Tuning a nanobody against a DUF7793 protein

The target is a DUF7793 domain-containing protein from Flavobacteriaceae, and the sequence used here may be a single domain of it. The site combines a strand, parts of helices, nearby loops and the C-terminal tail, offering a mix of hydrophobic surface, charged side chains and exposed backbone.

Target sequence: MTSEKDIIQFDRAKLWTENGILFCQIRNTNVNLNLEIETLDNYINAVVKLCNGKPMPFLIDLRSSQGTILNPAAKLLAGNNDLKKLRLSEAFIINSIKMKLLINSYKRIFEPVTPFQIFDNLKDGLEYCIKIKNDYYDGER

Starting nanobody (VHH): QVQLVESGGGLVQAEGSLRLSCLVSGDISNIISMGWYRQAPGKQREFVARIFYGRPPKYADSVRGRFTISKDNSKKTLYLQMGSLQPEDTAVYYCRLLMHEYYWGQGTQVTVSS

This is the structural model for those sequences.
Amino acid sequence: MTSEKDIIQFDRAKLWTENGILFCQIRNTNVNLNLEIETLDNYINAVVKLCNGKPMPFLIDLRSSQGTILNPAAKLLAGNNDLKKLRLSEAFIINSIKMKLLINSYKRIFEPVTPFQIFDNLKDGLEYCIKIKNDYYDGER
Amino acid sequence: QVQLVESGGGLVQAEGSLRLSCLVSGDISNIISMGWYRQAPGKQREFVARIFYGRPPKYADSVRGRFTISKDNSKKTLYLQMGSLQPEDTAVYYCRLLMHEYYWGQGTQVTVSS
């Protein structure tokens, strides 16, 4: 069985696992549409199902996202106990300064614990995730 | 640049104890993990212990219960407390840091005599 088949598709997001990395692609093209708690809960449930108890680096592709995150949603994302167990690291893939500032604000104010880095391309973000996956699981039998 | 300097190695009798230190200096940011590896003569370098950021320490099966890894962020120092040492623990011990890349110290020799 190949693990590349585990995909969960939403209207504005696609989540899947591949080779021990959790991918999340957000496609919100409306600058006035903010991430709501109900939508975030659905995404969190998808992450929990896809990871199936195995901590993973997260690759979060925000190149097609233009919204923001309100404080209640940011607190849920940061404070969710299942995500805390599963989220080894975060690679954010972006193409705008606005998104860079949003991510840095979110990380500083709400979620400073999970190691992260911001990239302008998929390749570098993936290399970051692979390195962390290999480091974390080094010495497993 | 990042520099790792190990100390605390030496010769010790079986069942003895040693504490290794690794002083980290330079441009340190966004540390992912800090750990210890060892290489015995004629063998490949092997994992000993690691602290991944935000997670409990992890140990190789061969050292679990005998070795304790810890860190002091104020002194920028990683430690390995080694107890109940056996001749099989004889090796060069290396400190390793992961940030954007892996960084290694030059190693410190630990020799356990029977």
């Amino acid at each position: 069985m190949t693990s590349e088949k585990d995909i969960i598709q939403f209207d504005r997001a696609k989540l899947w696992t591949e080779n021990g990395i959790l991918f999340c692609q957000i496609r919100n093209t409306n600058v006035n549409l903010n991430l709501e708690i109900e939508t975030l809960d659905n995404y969190i449930n998808a992450v929990v199902k896809l990871c199936n108890g195995k901590p993973m680096p997260f690759l979060i592709d925000l190149r097609s996202s233009q919204g923001t995150i309100l404080n209640p949603a940011a607190k849920l994302l940061a404070g969710n106990n299942d995500l805390k167990k599963l989220r080894l690291s975060e690679a954010f893939i972006i193409n705008s300064i606005k998104m860079k500032l949003l991510i840095n604000s979110y990380k500083r104010i709400f979620e400073p614990v999970t190691p992260f880095q911001i990239f302008d391309n998929l390749k570098d973000g993936l290399e970051y995730c692979i390195k962390i996956k290999n480091d974390y699981y080094d010495g497993e039998r | 640049q990042v520099q790792l300097v190990e100390s605390g190695g030496g010769l010790v009798q079986a069942e003895g104890s040693l504490r290794l230190s690794c002083l980290v200096s330079g441009d340190i940011s966004n540390i992912i993990s800090m750990g210890w590896y060892r290489q015995a003569p004629g063998k490949q370098r092997e994992f000993v212990a690691r602290i991944f950021y935000g997670r409990p320490p992890k140990y190789a099966d061969s050292v679990r219960g005998r070795f304790t890894i810890s860190k002091d962020n104020s002194k920028k120092t990683l430690y390995l407390q080694m107890g109940s040492l056996q001749p099989e623990d004889t090796a060069v011990y290396y400190c390793r840091l992961l940030m954007h890349e892996y960084y290694w110290g030059q190693g410190t020799q630990v020799t356990v005599s029977s």

Numbering is sequential along each chain and follows no antibody scheme. All structures and binding effects here are computed predictions, and however plausible they look, none has been measured. Each design makes replacements in the parent, the best nanobody so far, and is compared with it.

1. R55L+E101D is predicted to be severely damaging. In the parent, CDR2's Arg55 hydrogen-bonds to the target backbone at Lys84, Lys85 and Arg87, while CDR3's Glu101 forms a salt bridge with target Lys131. Leucine's side chain cannot make hydrogen bonds, and aspartate has a shorter reach than glutamate. No reliable pose emerges, so either replacement could be responsible.

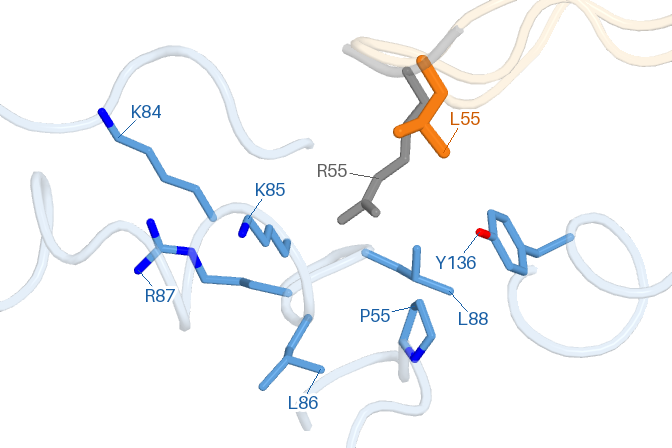
R55L, with the old side chain in gray, the new one in orange, and target residues including Lys84, Lys85 and Arg87 in blue. Here and below, any dashes link polar atoms that lie close in one sampled model; the discussion ignores those that don't recur across predictions.

2. S33R is predicted to diminish binding sharply. The small Ser33 in CDR1 hydrogen-bonds to target Asp135, which already pairs with the binder's Arg50 and Arg96. Another arginine probably overcrowds this spot, though the modelled complex is too uncertain to show it.

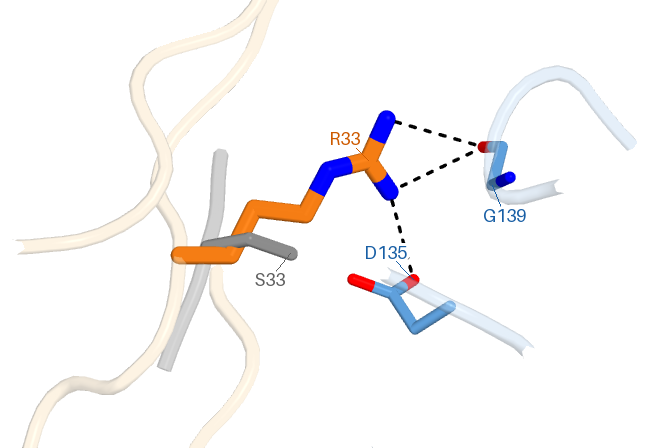
S33R beside target Asp135 and Gly139.

3. H100R far outperforms the parent in silico and takes its place. This CDR3 position keeps its backbone hydrogen bond to target Lys131, and the longer side chain now lies against Phe119 and forms a salt bridge with Asp124. The binder's Asn30 also gains packing and a hydrogen bond at target Phe116. The contacts alone do not establish what drives the gain.

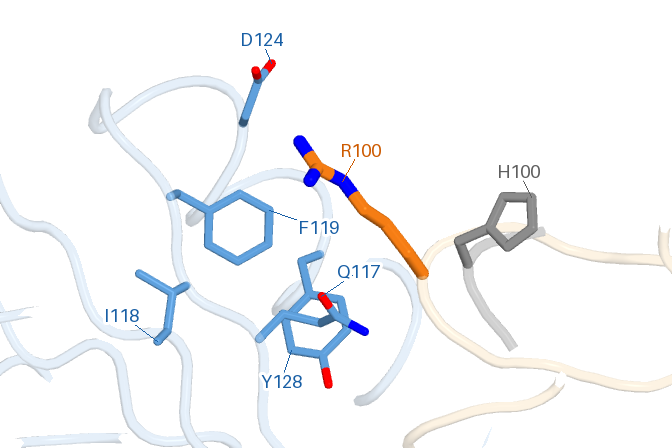
H100R with target Gln117, Phe119, Asp124 and Tyr128.

4. S33Y+R55E is predicted to destabilize the complex greatly, leaving no dependable pose. Tyrosine brings a bulky ring to where serine meets target Asp135, and glutamate cannot donate arginine's hydrogen bonds to the target backbone around Lys85. Both are plausible causes.

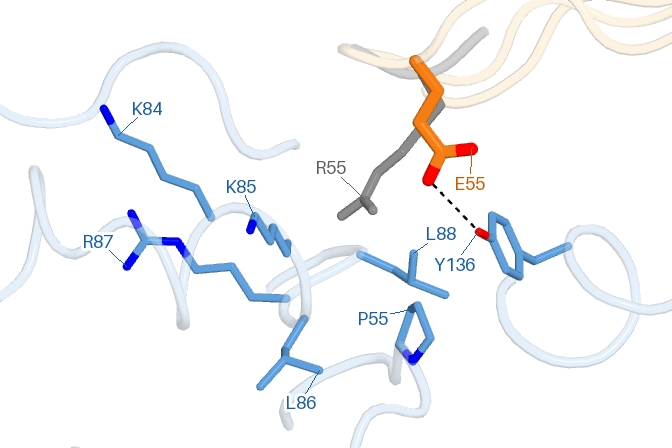
R55E near target Lys84, Lys85, Arg87 and Tyr136.

5. N30H+K58M is predicted to be tolerated, without a gain, so the parent stays. In CDR1, His30 still rests on target Phe116 but loses the hydrogen bond to its backbone. In CDR2, Met58 trades a salt bridge with target Glu140 and a hydrogen bond to the Asp138 backbone for simple packing against Glu140. These polar contacts appear dispensable.

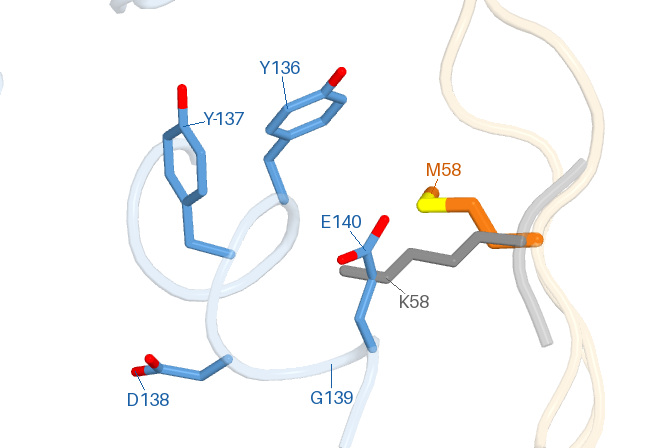
K58M alongside target Asp138, Gly139 and Glu140.

6. Y53F+R100V roughly matches the parent in silico and is not kept. Phe53 in CDR2 covers target Val113 and Pro115 as tyrosine does. Val100 exchanges target Phe119 and Asp124 for Gln117 and retains its backbone bond to Lys131, suggesting that arginine's advantage over histidine does not depend on the salt bridge.

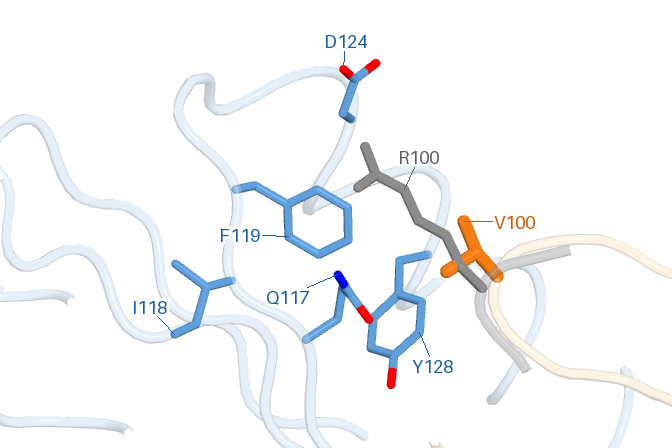
R100V with target Gln117, Phe119 and Asp124.

7. R55W+Y102D is predicted to diminish binding. Trp55 spreads over target Pro55, Lys85, Leu86, Leu88 and Tyr136 but gives up arginine's hydrogen bonds to the backbone. In CDR3, Asp102 loses tyrosine's hold on target Lys131. Broader packing apparently fails to cover the combined losses.

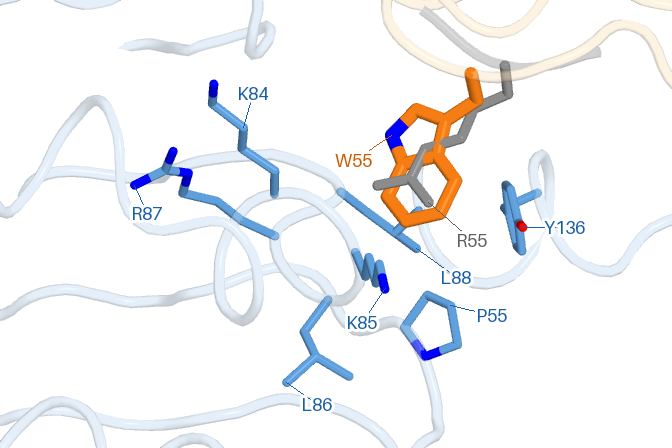
R55W among target Pro55, Lys85, Leu86, Leu88 and Tyr136.

8. L98K+R100W underperforms badly in silico and yields no trustworthy pose. The parent's Leu98, in CDR3, sits against target Ile132 and Asp135, where lysine might have to bury its charge. Tryptophan also puts a rigid ring in place of the flexible Arg100, and the effects cannot be separated.

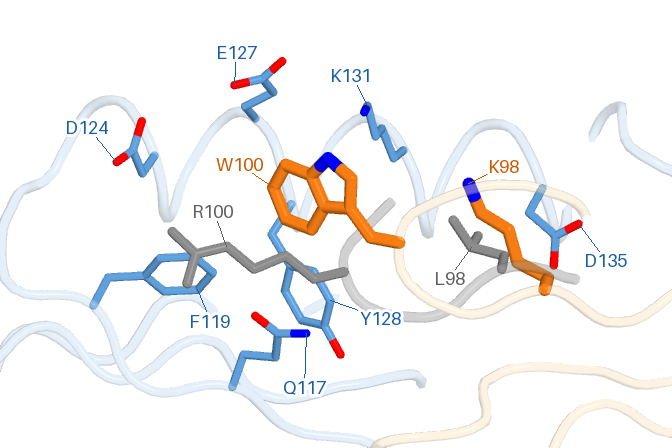
L98K+R100W with target Phe119, Asp124, Lys131 and Asp135.

9. R55Q+L98M is predicted to be damaging. Gln55 hydrogen-bonds to the target backbone at Lys85 but no longer at Lys84 or Arg87. Met98 preserves leucine's contacts and adds target Lys131, while the binder's Arg50 loses its grip on target Tyr136. The thinner hydrogen bonding may be the cause, though methionine could contribute.

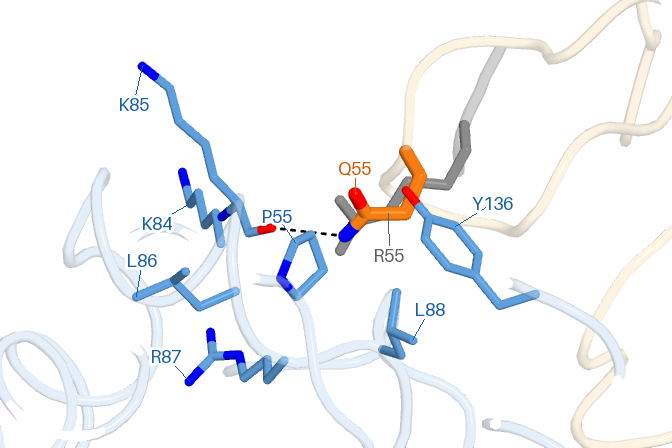
R55Q near target Lys84, Lys85, Leu88 and Tyr136.

10. L98I underperforms the parent in silico. Isoleucine still touches target Asp135 but loses Ile132. The old and new side chains are equal in size, so shape is the likely issue: leucine branches farther from the backbone, which seems to suit this helix surface.

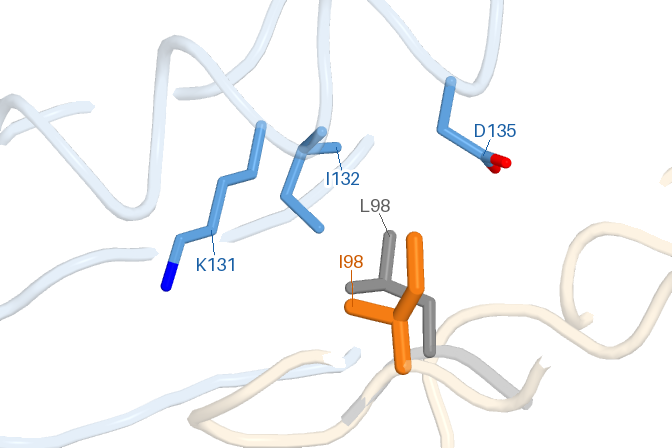
L98I facing target Lys131, Ile132 and Asp135.

11. Y102L is predicted to be neutral, and the parent is retained. Tyrosine leans on target Lys131 and hydrogen-bonds to its backbone, whereas leucine makes no lasting target contact. The aromatic ring seems to contribute little.

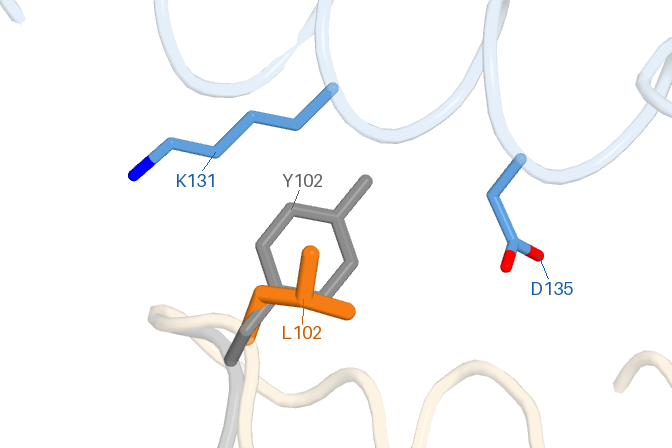
Y102L with target Lys131 and Asp135.

12. K58H leaves predicted binding about unchanged and is not adopted. Histidine only grazes the target's tail, without lysine's bonds to Asp138 and Glu140. Made alone, this replacement is cleaner evidence that the salt bridge is optional, perhaps because water competes for such charges.

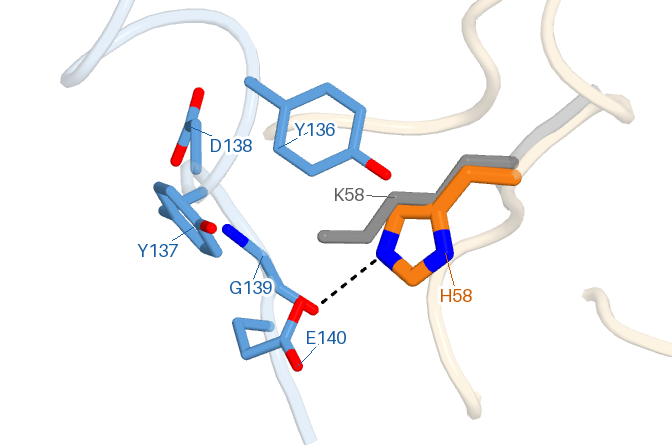
K58H beside target Asp138, Gly139 and Glu140.

13. L98Y is predicted to destabilize the complex severely. Tyrosine still contacts target Ile132 and Asp135, but in CDR1, Asn30 comes away from target Phe116 and Ile32 from target Pro115. The larger ring may nudge the nanobody out of position.

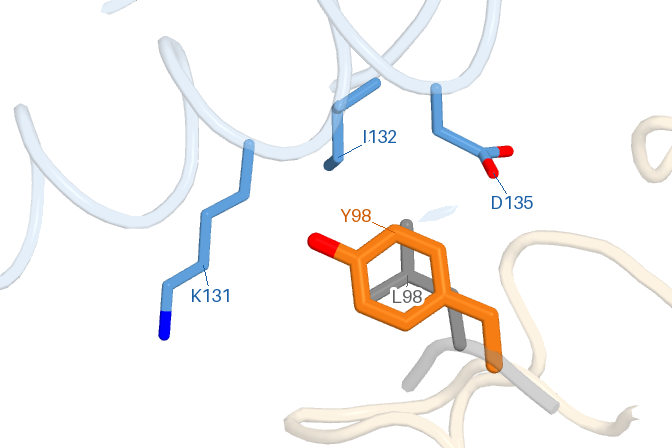
L98Y with target Lys131, Ile132 and Asp135.

14. N30V+K58V performs on a par with the parent in silico and is set aside. Val30 loses target Phe116 and merely brushes Pro115, while Val58 lets go of the tail. Even the salt bridge from the binder's Arg100 to target Asp124 disappears, so none of these contacts looks essential.

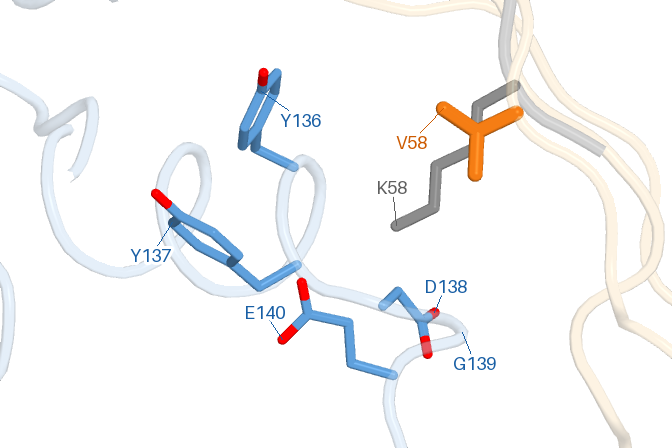
K58V alongside target Asp138, Gly139 and Glu140.

15. M99R is predicted to boost binding greatly, and this design becomes the parent. In CDR3, methionine only skims target Tyr128, and arginine only skims Gln117 and Tyr128. The binder's Asn30 gains packing against target Pro115, while Arg100 loses its bonds to target Asp124 and Lys131. These contacts do not explain so large a gain.

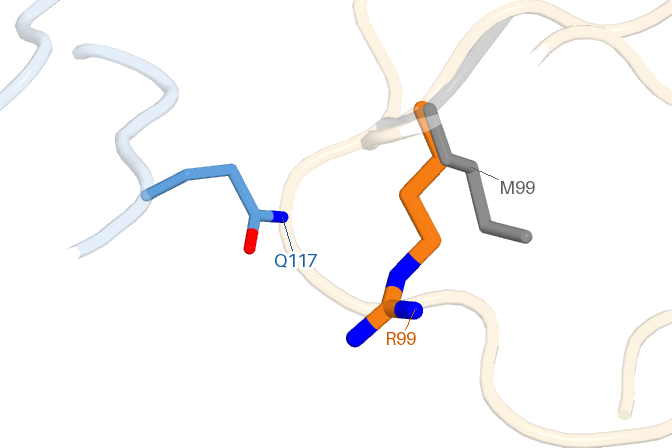
M99R near target Gln117.

16. Y53H+Y102I is predicted to be advantageous, and both replacements are carried forward. His53 stays against target Pro115 and turns packing with Val113 into a hydrogen bond to its backbone. Ile102 touches target Lys131, as tyrosine does. The new hydrogen bond is an attractive explanation, but neither replacement is tested alone.

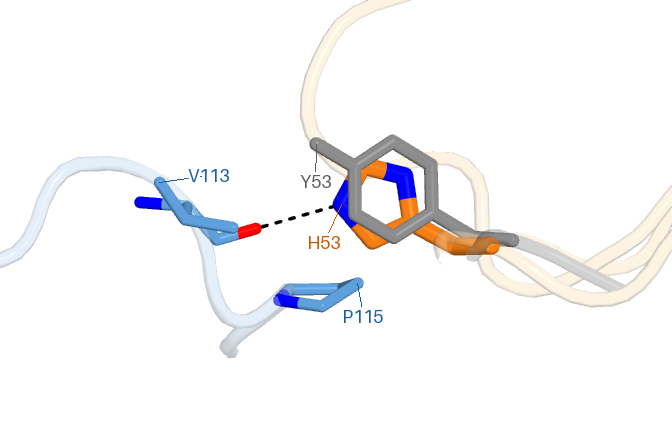
Y53H beside target Val113 and Pro115.

17. N30K+I32Y underperforms by a wide margin in silico. Lys30 still meets target Phe116 but loses Pro115 and the backbone hydrogen bond. Tyr32 adds target Leu88 and Asp135 to its contacts, yet the binder's His53, Arg100 and Ile102 each lose an interaction. The extra bulk may unseat the neighboring loops, although the lysine could share the blame.

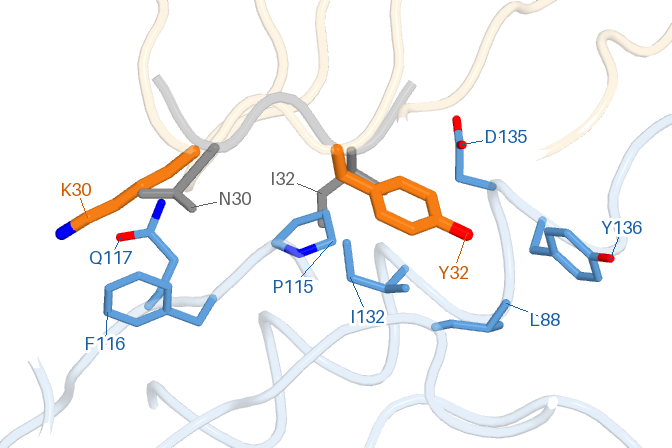
N30K+I32Y with target Leu88, Pro115, Phe116, Ile132 and Asp135.

The best nanobody overall is design 16, which carries Y53H+M99R+H100R+Y102I. It far outperforms the starting sequence in silico, and its interface is predicted with confidence.

Final sequence: QVQLVESGGGLVQAEGSLRLSCLVSGDISNIISMGWYRQAPGKQREFVARIFHGRPPKYADSVRGRFTISKDNSKKTLYLQMGSLQPEDTAVYYCRLLRREIYWGQGTQVTVSS

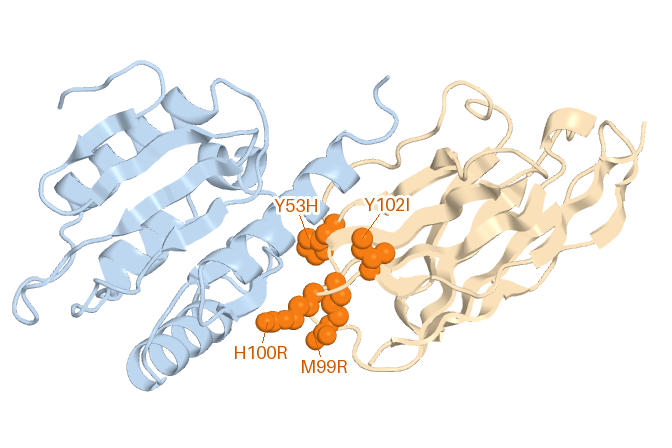
The final complex, with the target in pale blue, the binder in pale orange and the side chains that differ from the start as orange spheres.

The predictions favor a binder that fits closely around the target helix bearing Lys131, Ile132 and Asp135. The binder's Ser33, Arg50 and Arg96 surround that aspartate with a small hydrogen-bonding group and positive charges, while Ile32, Phe52 and Leu98 supply hydrophobic packing. Positions 50, 52 and 96 are never varied, so their role rests on contacts alone. At 98, leucine's particular shape is preferred. At 55, arginine appears valuable as a long hydrogen-bond donor to the target backbone, though it is only ever replaced alongside another residue.

The largest predicted gains come from arginines at binder positions 99 and 100, with no clear dependence on a salt bridge, and valine also appears acceptable at 100. His53 and Ile102 help as a pair. Position 58 is permissive, and positions 30 and 102 accept some variation. The predictions argue against large residues at 33, reshaping or enlarging Leu98, giving up Arg55, and combining lysine at 30 with tyrosine at 32.